Mutating a helical minibinder against a ferredoxin domain

A lone proline, its ring set into a helix, marked the edge of the binding site on a (2Fe-2S) ferredoxin domain-containing protein from Bacillota. Beside it lay a patch of methionines and leucines bordered by acidic and polar residues. All structures and binding effects described here were predicted by computation, and none was measured in an experiment.

Target sequence: MKIAICTGSKCTFYGSSHIIESLEDLQESMQTMEGIRDDFVLEIELLPCEGHCKGDEKVAPLVYVDGEAVPMATGPMIMERVLNEAMRID

Starting binder, 88 residues: NNGLSLEERVRRAKEAIEEMMEEQGEIKAKKFKKVKDKEEKARKIERAIVVMRLIAIVMAKKFGVDVEEIEDFIDDELEKVKEKLRNN

Folding the sequences together gives this model.
Amino acid sequence: MKIAICTGSKCTFYGSSHIIESLEDLQESMQTMEGIRDDFVLEIELLPCEGHCKGDEKVAPLVYVDGEAVPMATGPMIMERVLNEAMRID
Amino acid sequence: NNGLSLEERVRRAKEAIEEMMEEQGEIKAKKFKKVKDKEEKARKIERAIVVMRLIAIVMAKKFGVDVEEIEDFIDDELEKVKEKLRNN
């Protein structure tokens, strides 16, 4: 699972660093949890700003979950996406 | 889920959440005991509580339990963990 986080100045100002910290804390907790898939891998990628939030506050902070754009992202929102995949029963 | 009544799903979710919080609380207690700075320790505790709350919510969902059915229980258990970590 790949989480790409925009690190442009507007996204950073609106809290992308808190999202990064939240995901790092979650990843650490998942290492000691039961019910996490053995084959689950979390990849966190930091992206330069590509201008998607230019002139529209409703986009920042921008996060991509396996390539799907998630505007106005929050730590809890992204962590829930990660946990749903990490604990998926197939 | 699996044809269980709502009451039984809630009971099982509560049991799983309590076990998760007990285990995570012990791990975090050992880890945060090394943190000397009082303000840094408080920040780490608050982040851990936010993470555990979300884990509990996702666990409840896996049992087919709506957040509204169980959030008071989750928040009560998190307060116990928070106090344990603060007094560590």
């Amino acid at each position: 699972m790949k989480i790409a986080i925009c690190t442009g100045s507007k996204c950073t100002f609106y809290g992308s660093s808190h999202i990064i910290e939240s995901l790092e804390d979650l990843q650490e907790s998942m290492q000691t949890m039961e019910g996490i898939r053995d084959d689950f891998v979390l990849e966190i990628e930091l992206l330069p700003c590509e201008g998607h939030c230019k002139g529209d506050e409703k986009v920042a902070p921008l996060v991509y979950v396996d390539g799907e754009a998630v505007p106005m992202a929050t730590g809890p929102m992204i962590m829930e996406r990660v946990l749903n995949e990490a604990m998926r029963i197939d | 889920n699996n044809g269980l009544s709502l009451e039984e799903r809630v009971r099982r979710a509560k049991e799983a959440i309590e076990e998760m919080m007990e285990e995570q609380g012990e791990i975090k207690a050992k880890k945060f005991k090394k943190v000397k700075d009082k303000e840094e320790k408080a920040r780490k505790i608050e982040r851990a509580i936010v993470v555990m709350r979300l884990i509990a919510i996702v666990m409840a969902k896996k049992f087919g339990v709506d957040v509204e059915e169980i959030e008071d229980f989750i928040d009560d258990e998190l307060e116990k963990v928070k106090e344990k970590l603060r007094n560590n």

The binder's first helix lay against target E28, S29 and T32. Its second covered target L26, M33, P76, M79 and L83, with salt bridges on either side. Each mutant was made from, and compared with, the best design so far, called the parent. All mutations were in the binder.

The first mutant, V58F, enlarged a second-helix valine that rested against target L83. The modelled interaction got much weaker, and valine stayed. The mutant could not be placed reliably on the target, perhaps because the ring was too large for the space between the helices.

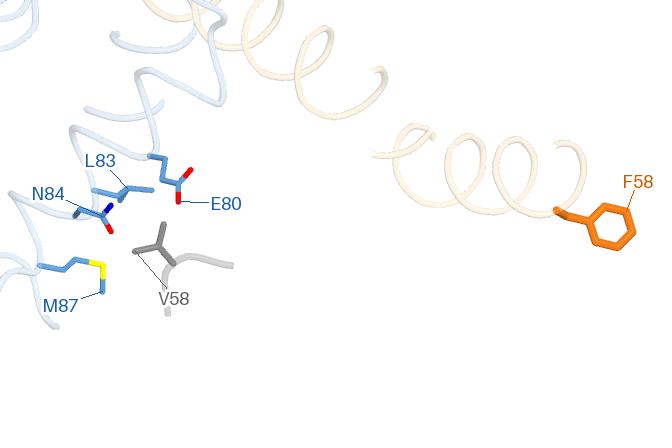
V58F laid onto the parent's pose, with the old side chain gray, the new one orange, and target E80, L83, N84 and M87 blue. The close-ups each come from a single predicted structure, whose polar contacts are dashed; the text follows the consensus of the predictions, so the two can differ.

E23K/L54F reversed the charge of a first-helix residue that grazed target T32 and replaced a second-helix leucine touching target P76, M79 and L83. The pair was predicted to be beneficial and became the parent. F54 kept P76 and M79 but lost L83, while K23 still only grazed T32. Binder K28 gained a salt bridge to target D25, and binder R47 traded its own bridge to D25 for hydrogen bonds to target H18 and S22. Neither mutation could be credited alone.

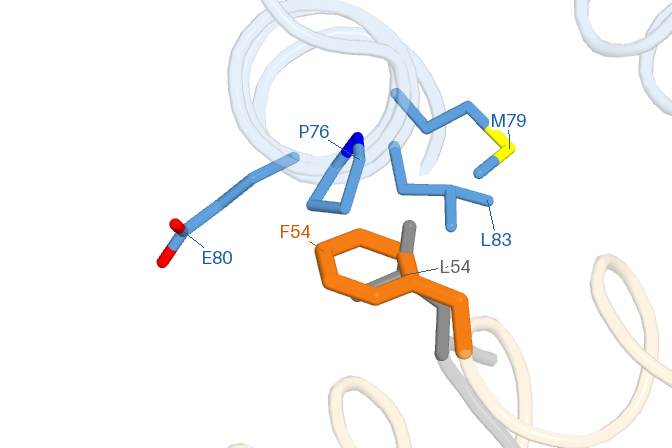
L54F beside target P76, M79, E80 and L83.

Q24R/I27V/R47L altered both helices. In the parent, Q24 touched target S29 and hydrogen-bonded to T32, I27 leaned on T32, and R47 bonded to target H18, E21 and S22. The combination was predicted to be strongly deleterious and was dropped. No reliable binding arrangement emerged, possibly because two sets of polar contacts were disturbed at once.

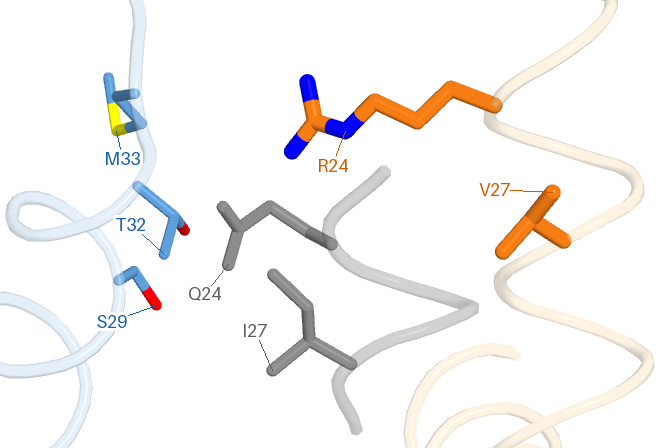
Q24R and I27V laid onto the parent's pose, near target S29, T32 and M33.

F54V put a small branched side chain in place of the ring lying on target P76 and M79. The modelled interaction got stronger, and the mutation was carried forward. V54 kept both contacts and added target E80, while binder V58 and M59 reached target M87, although binder K28 lost its polar bonds. The smaller residue may have let the second helix settle closer.

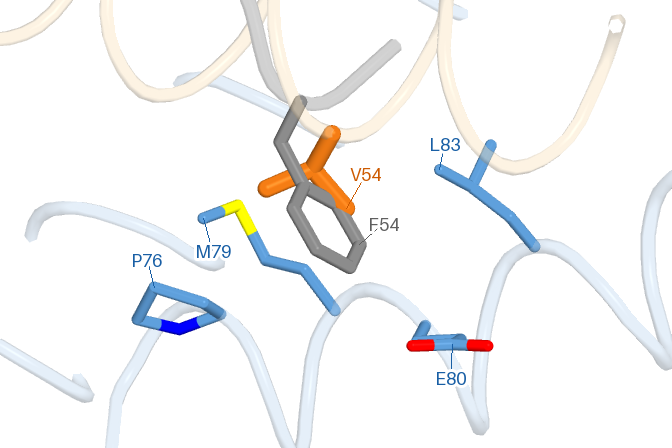
F54V beside target P76, M79, E80 and L83.

I27V, now alone, trimmed the isoleucine resting on target T32. It was predicted to be neutral and was not kept. Valine still reached T32, suggesting that the extra methyl group mattered little.

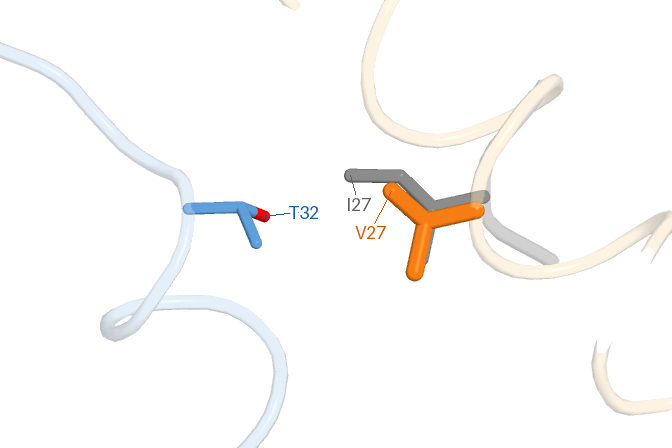
I27V next to target T32.

R47L removed the second-helix arginine that hydrogen-bonded to target H18 and S22, formed a salt bridge with E21 and lay against D25. This made the modelled interaction much weaker, so the parent stood. Leucine instead touched target D25, L26 and M79, and the contacts of binder V58 and M59 with target M87 disappeared. Losing the polar bonds with nothing to replace them probably let the helix shift.

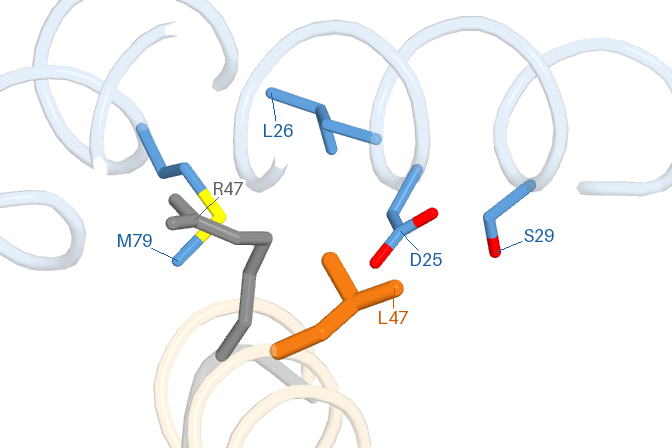
R47L with the parent laid onto the mutant's pose, near target D25, L26, S29 and M79.

V51Q introduced an amide where a second-helix valine met target L26 and M79. The predicted effect was neutral, and valine remained. Glutamine preserved both contacts and hydrogen-bonded to target S29 and the backbone of D25, but binder R47 lost its bonds to target H18 and S22. Gains and losses may have cancelled.

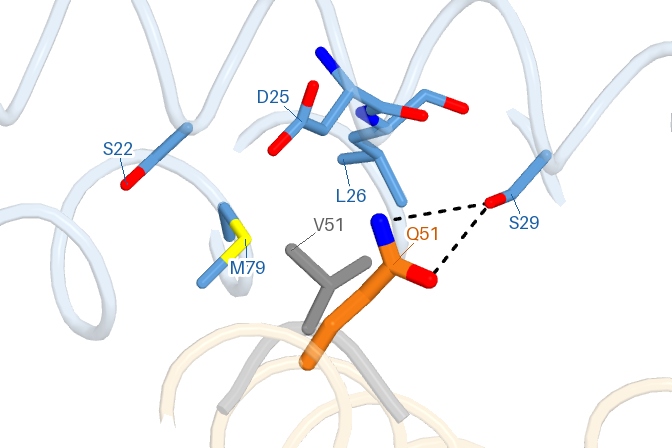
V51Q among target S22, D25, L26, S29 and M79.

Q24T/I55L/K61R changed the glutamine bonded to target S29 and T32, the isoleucine seated on target L26, M33 and L83, and the lysine paired with target E80. The modelled interaction became far weaker, and none was kept. R61 preserved the salt bridge, but T24 only brushed S29 and L55 lost L26. Threonine's shorter reach and leucine's different branching were both plausible causes.

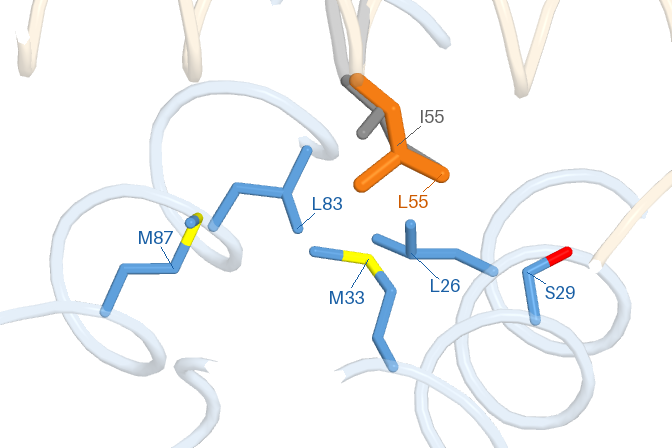
I55L among target L26, S29, M33, L83 and M87.

K23E/R47H replaced a lysine that by now bonded to the backbone of target T32, along with the arginine spanning target H18, E21, S22 and D25. The pair was predicted to be deleterious and was discarded. E23 sat near the like charge of target E34, while H47 touched S22 and bonded to D25 but missed H18 and E21. Repulsion, lost reach or both could have been responsible.

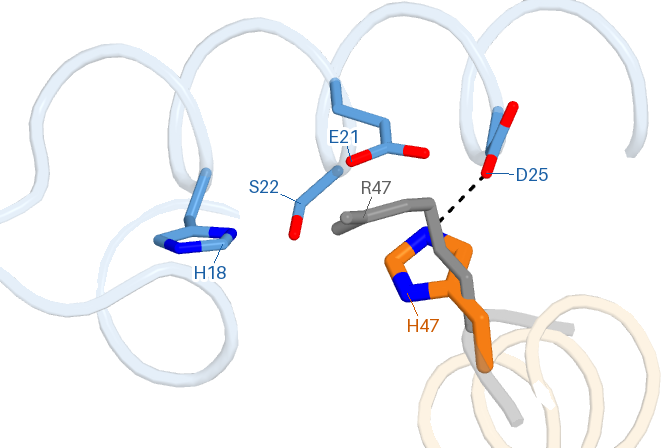
R47H facing target H18, E21, S22 and D25.

R43H/R47I/V50D changed successive turns of the second helix. Binder R43 had no lasting target contact, R47 held its network around target H18 and E21, and V50 skimmed target P76 and M79. The modelled interaction got stronger, making this the parent. H43 hydrogen-bonded to E21, D50 bonded to H18, and I47 lay against H18, E21 and D25. Binder K28 also regained its bonds to target D25 and S29. Neighbours may have taken over the arginine's polar role, which would explain why a hydrophobic residue at 47 was accommodated here, though no mutation was isolated.

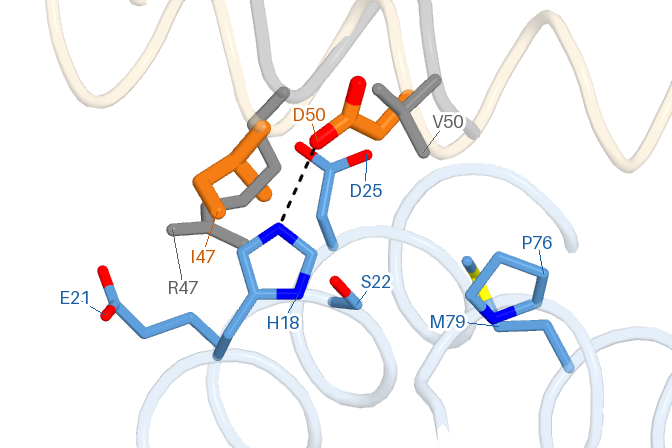
R47I and V50D near target H18, E21, S22, D25, P76 and M79.

I27L moved the branch point of the side chain touching target T32. The modelled interaction was essentially unchanged, and isoleucine stayed. Leucine made the same contact, as valine had, so this position seemed to accept several aliphatic shapes.

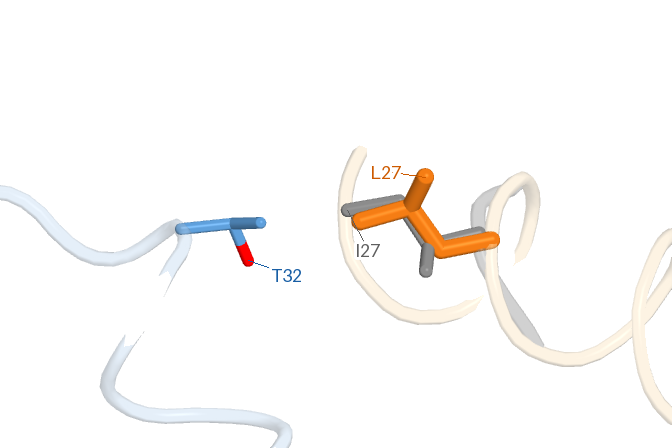
I27L next to target T32.

M52L exchanged a second-helix methionine that made no consistent contact with the target. Predicted to be neutral, it was not retained. Leucine also stayed out of the interface, which probably explained the result.

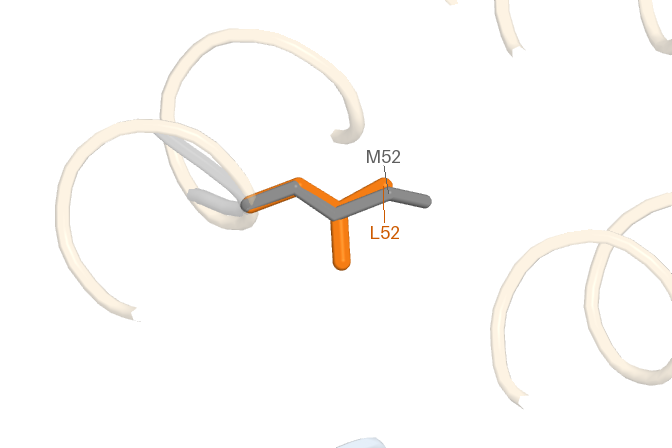
M52L, with no target residue close enough to be drawn.

M59V/K61N shortened two second-helix residues, a methionine that grazed target M87 and the lysine bridged to target E80. Together they were predicted to be neutral, leaving the parent in place. V59 had no stable contact and N61 scarcely reached E80. That salt bridge appeared dispensable, as ion pairs exposed to water often are.

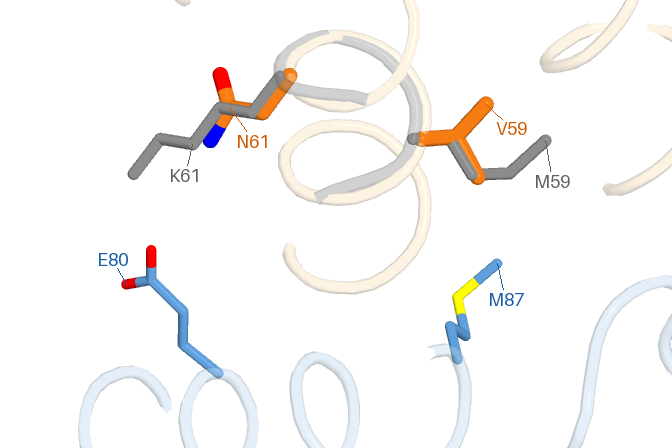
M59V and K61N near target E80 and M87.

K28E reversed the charge of the first-helix lysine that paired with target D25 and hydrogen-bonded to S29. The modelled interaction got weaker, and lysine was retained. Both bonds were gone and the new carboxylate lay close to D25, so attraction had probably turned into repulsion.

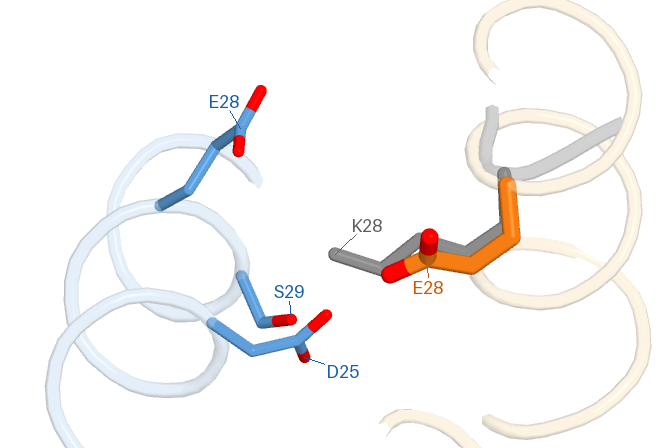
Binder K28E opposite target D25, E28 and S29.

K23H/V51N/M59D replaced the lysine bonded to the backbone of target T32, the valine nestled among target S22, D25, L26 and M79, and the methionine near target M87. This mutant was predicted to be strongly deleterious and was set aside. H23 kept the backbone bond and D59 still grazed M87. N51 bonded to D25 and the S22 backbone but lost L26, which the longer glutamine had preserved. That lost packing may have mattered, as may the added negative charge near an acidic target.

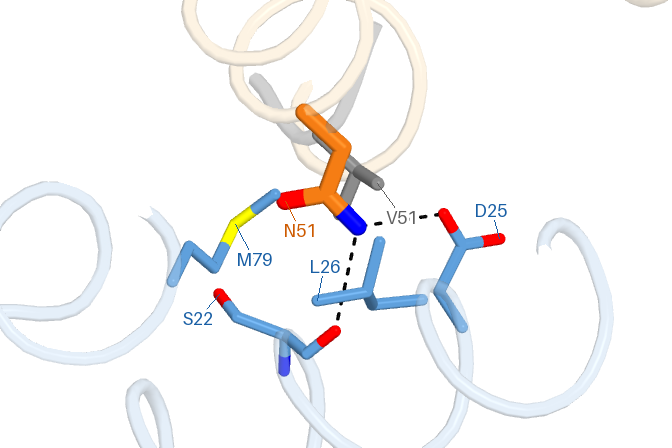
V51N among target S22, D25, L26 and M79.

D50N removed the charge from the aspartate hydrogen-bonded to target H18. The modelled interaction stayed about the same, and aspartate remained. Asparagine only brushed target H18 and M79, suggesting that neither the charge nor that hydrogen bond was essential.

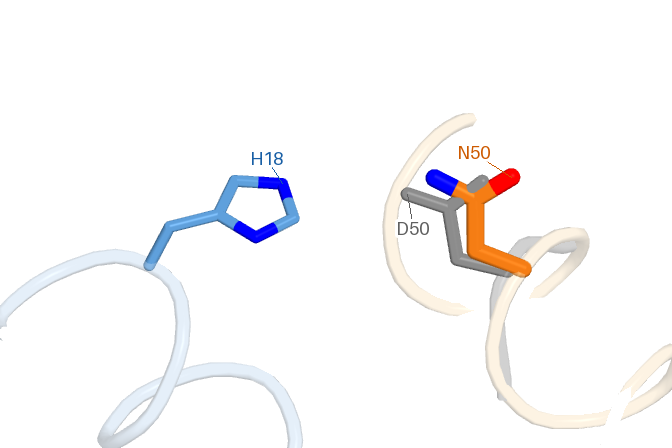
D50N next to target H18.

K28R/V54Y enlarged the lysine bonded to target D25 and S29 and the valine touching target P76, M79 and E80. The modelled interaction got much weaker, and the pair was dropped. R28 kept both bonds, whereas Y54 and binder V58 lost E80, and two first-helix residues also lost contacts. Tyrosine may have wedged the helices apart, consistent with valine's earlier advantage over phenylalanine, but a cost from arginine could not be excluded.

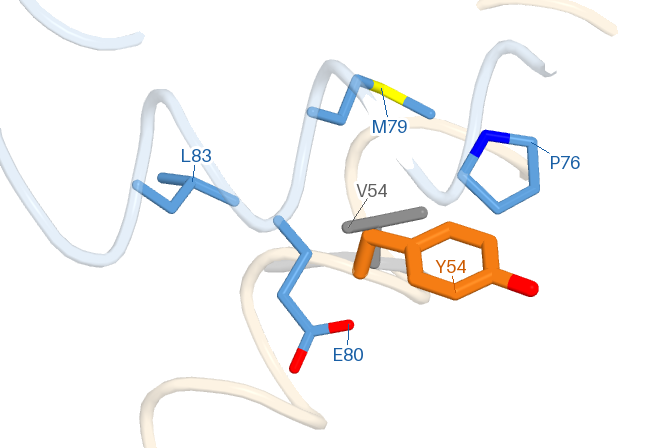
V54Y beside target P76, M79, E80 and L83.

The best design overall carried E23K/R43H/R47I/V50D/L54V. Its modelled interaction was much stronger than that of the starting binder, and its interface was predicted with confidence.

Final sequence: NNGLSLEERVRRAKEAIEEMMEKQGEIKAKKFKKVKDKEEKAHKIEIAIDVMRVIAIVMAKKFGVDVEEIEDFIDDELEKVKEKLRNN

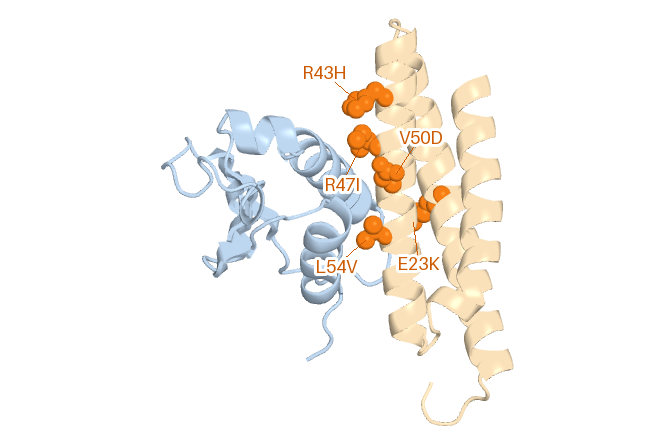
The final complex, with the target pale blue, the binder pale orange and the side chains that differ from the start as orange spheres.

Against this target, the predictions favored compact aliphatic residues along the binder's second helix, with V51, V54, I55 and V58 covering target L26, M33, P76, M79 and L83. Aromatic rings were best avoided at 58, and valine was preferred to a ring at 54. Position 51 tolerated glutamine, which still reached target L26. Near target H18 and E21, the predictions favored a polar partner, either binder R47 or, better, H43, I47 and D50 together. Removing the arginine without such compensation was costly.

On the first helix, the favored design placed a positive K28 opposite target D25, K31 opposite target E28, Q24 within hydrogen-bonding reach of target S29 and T32, and K23 by the T32 backbone. Acidic residues were disfavored at binder position 28, and probably at 23. Binder positions 27, 52, 59 and 61 accepted some substitutions with little predicted effect.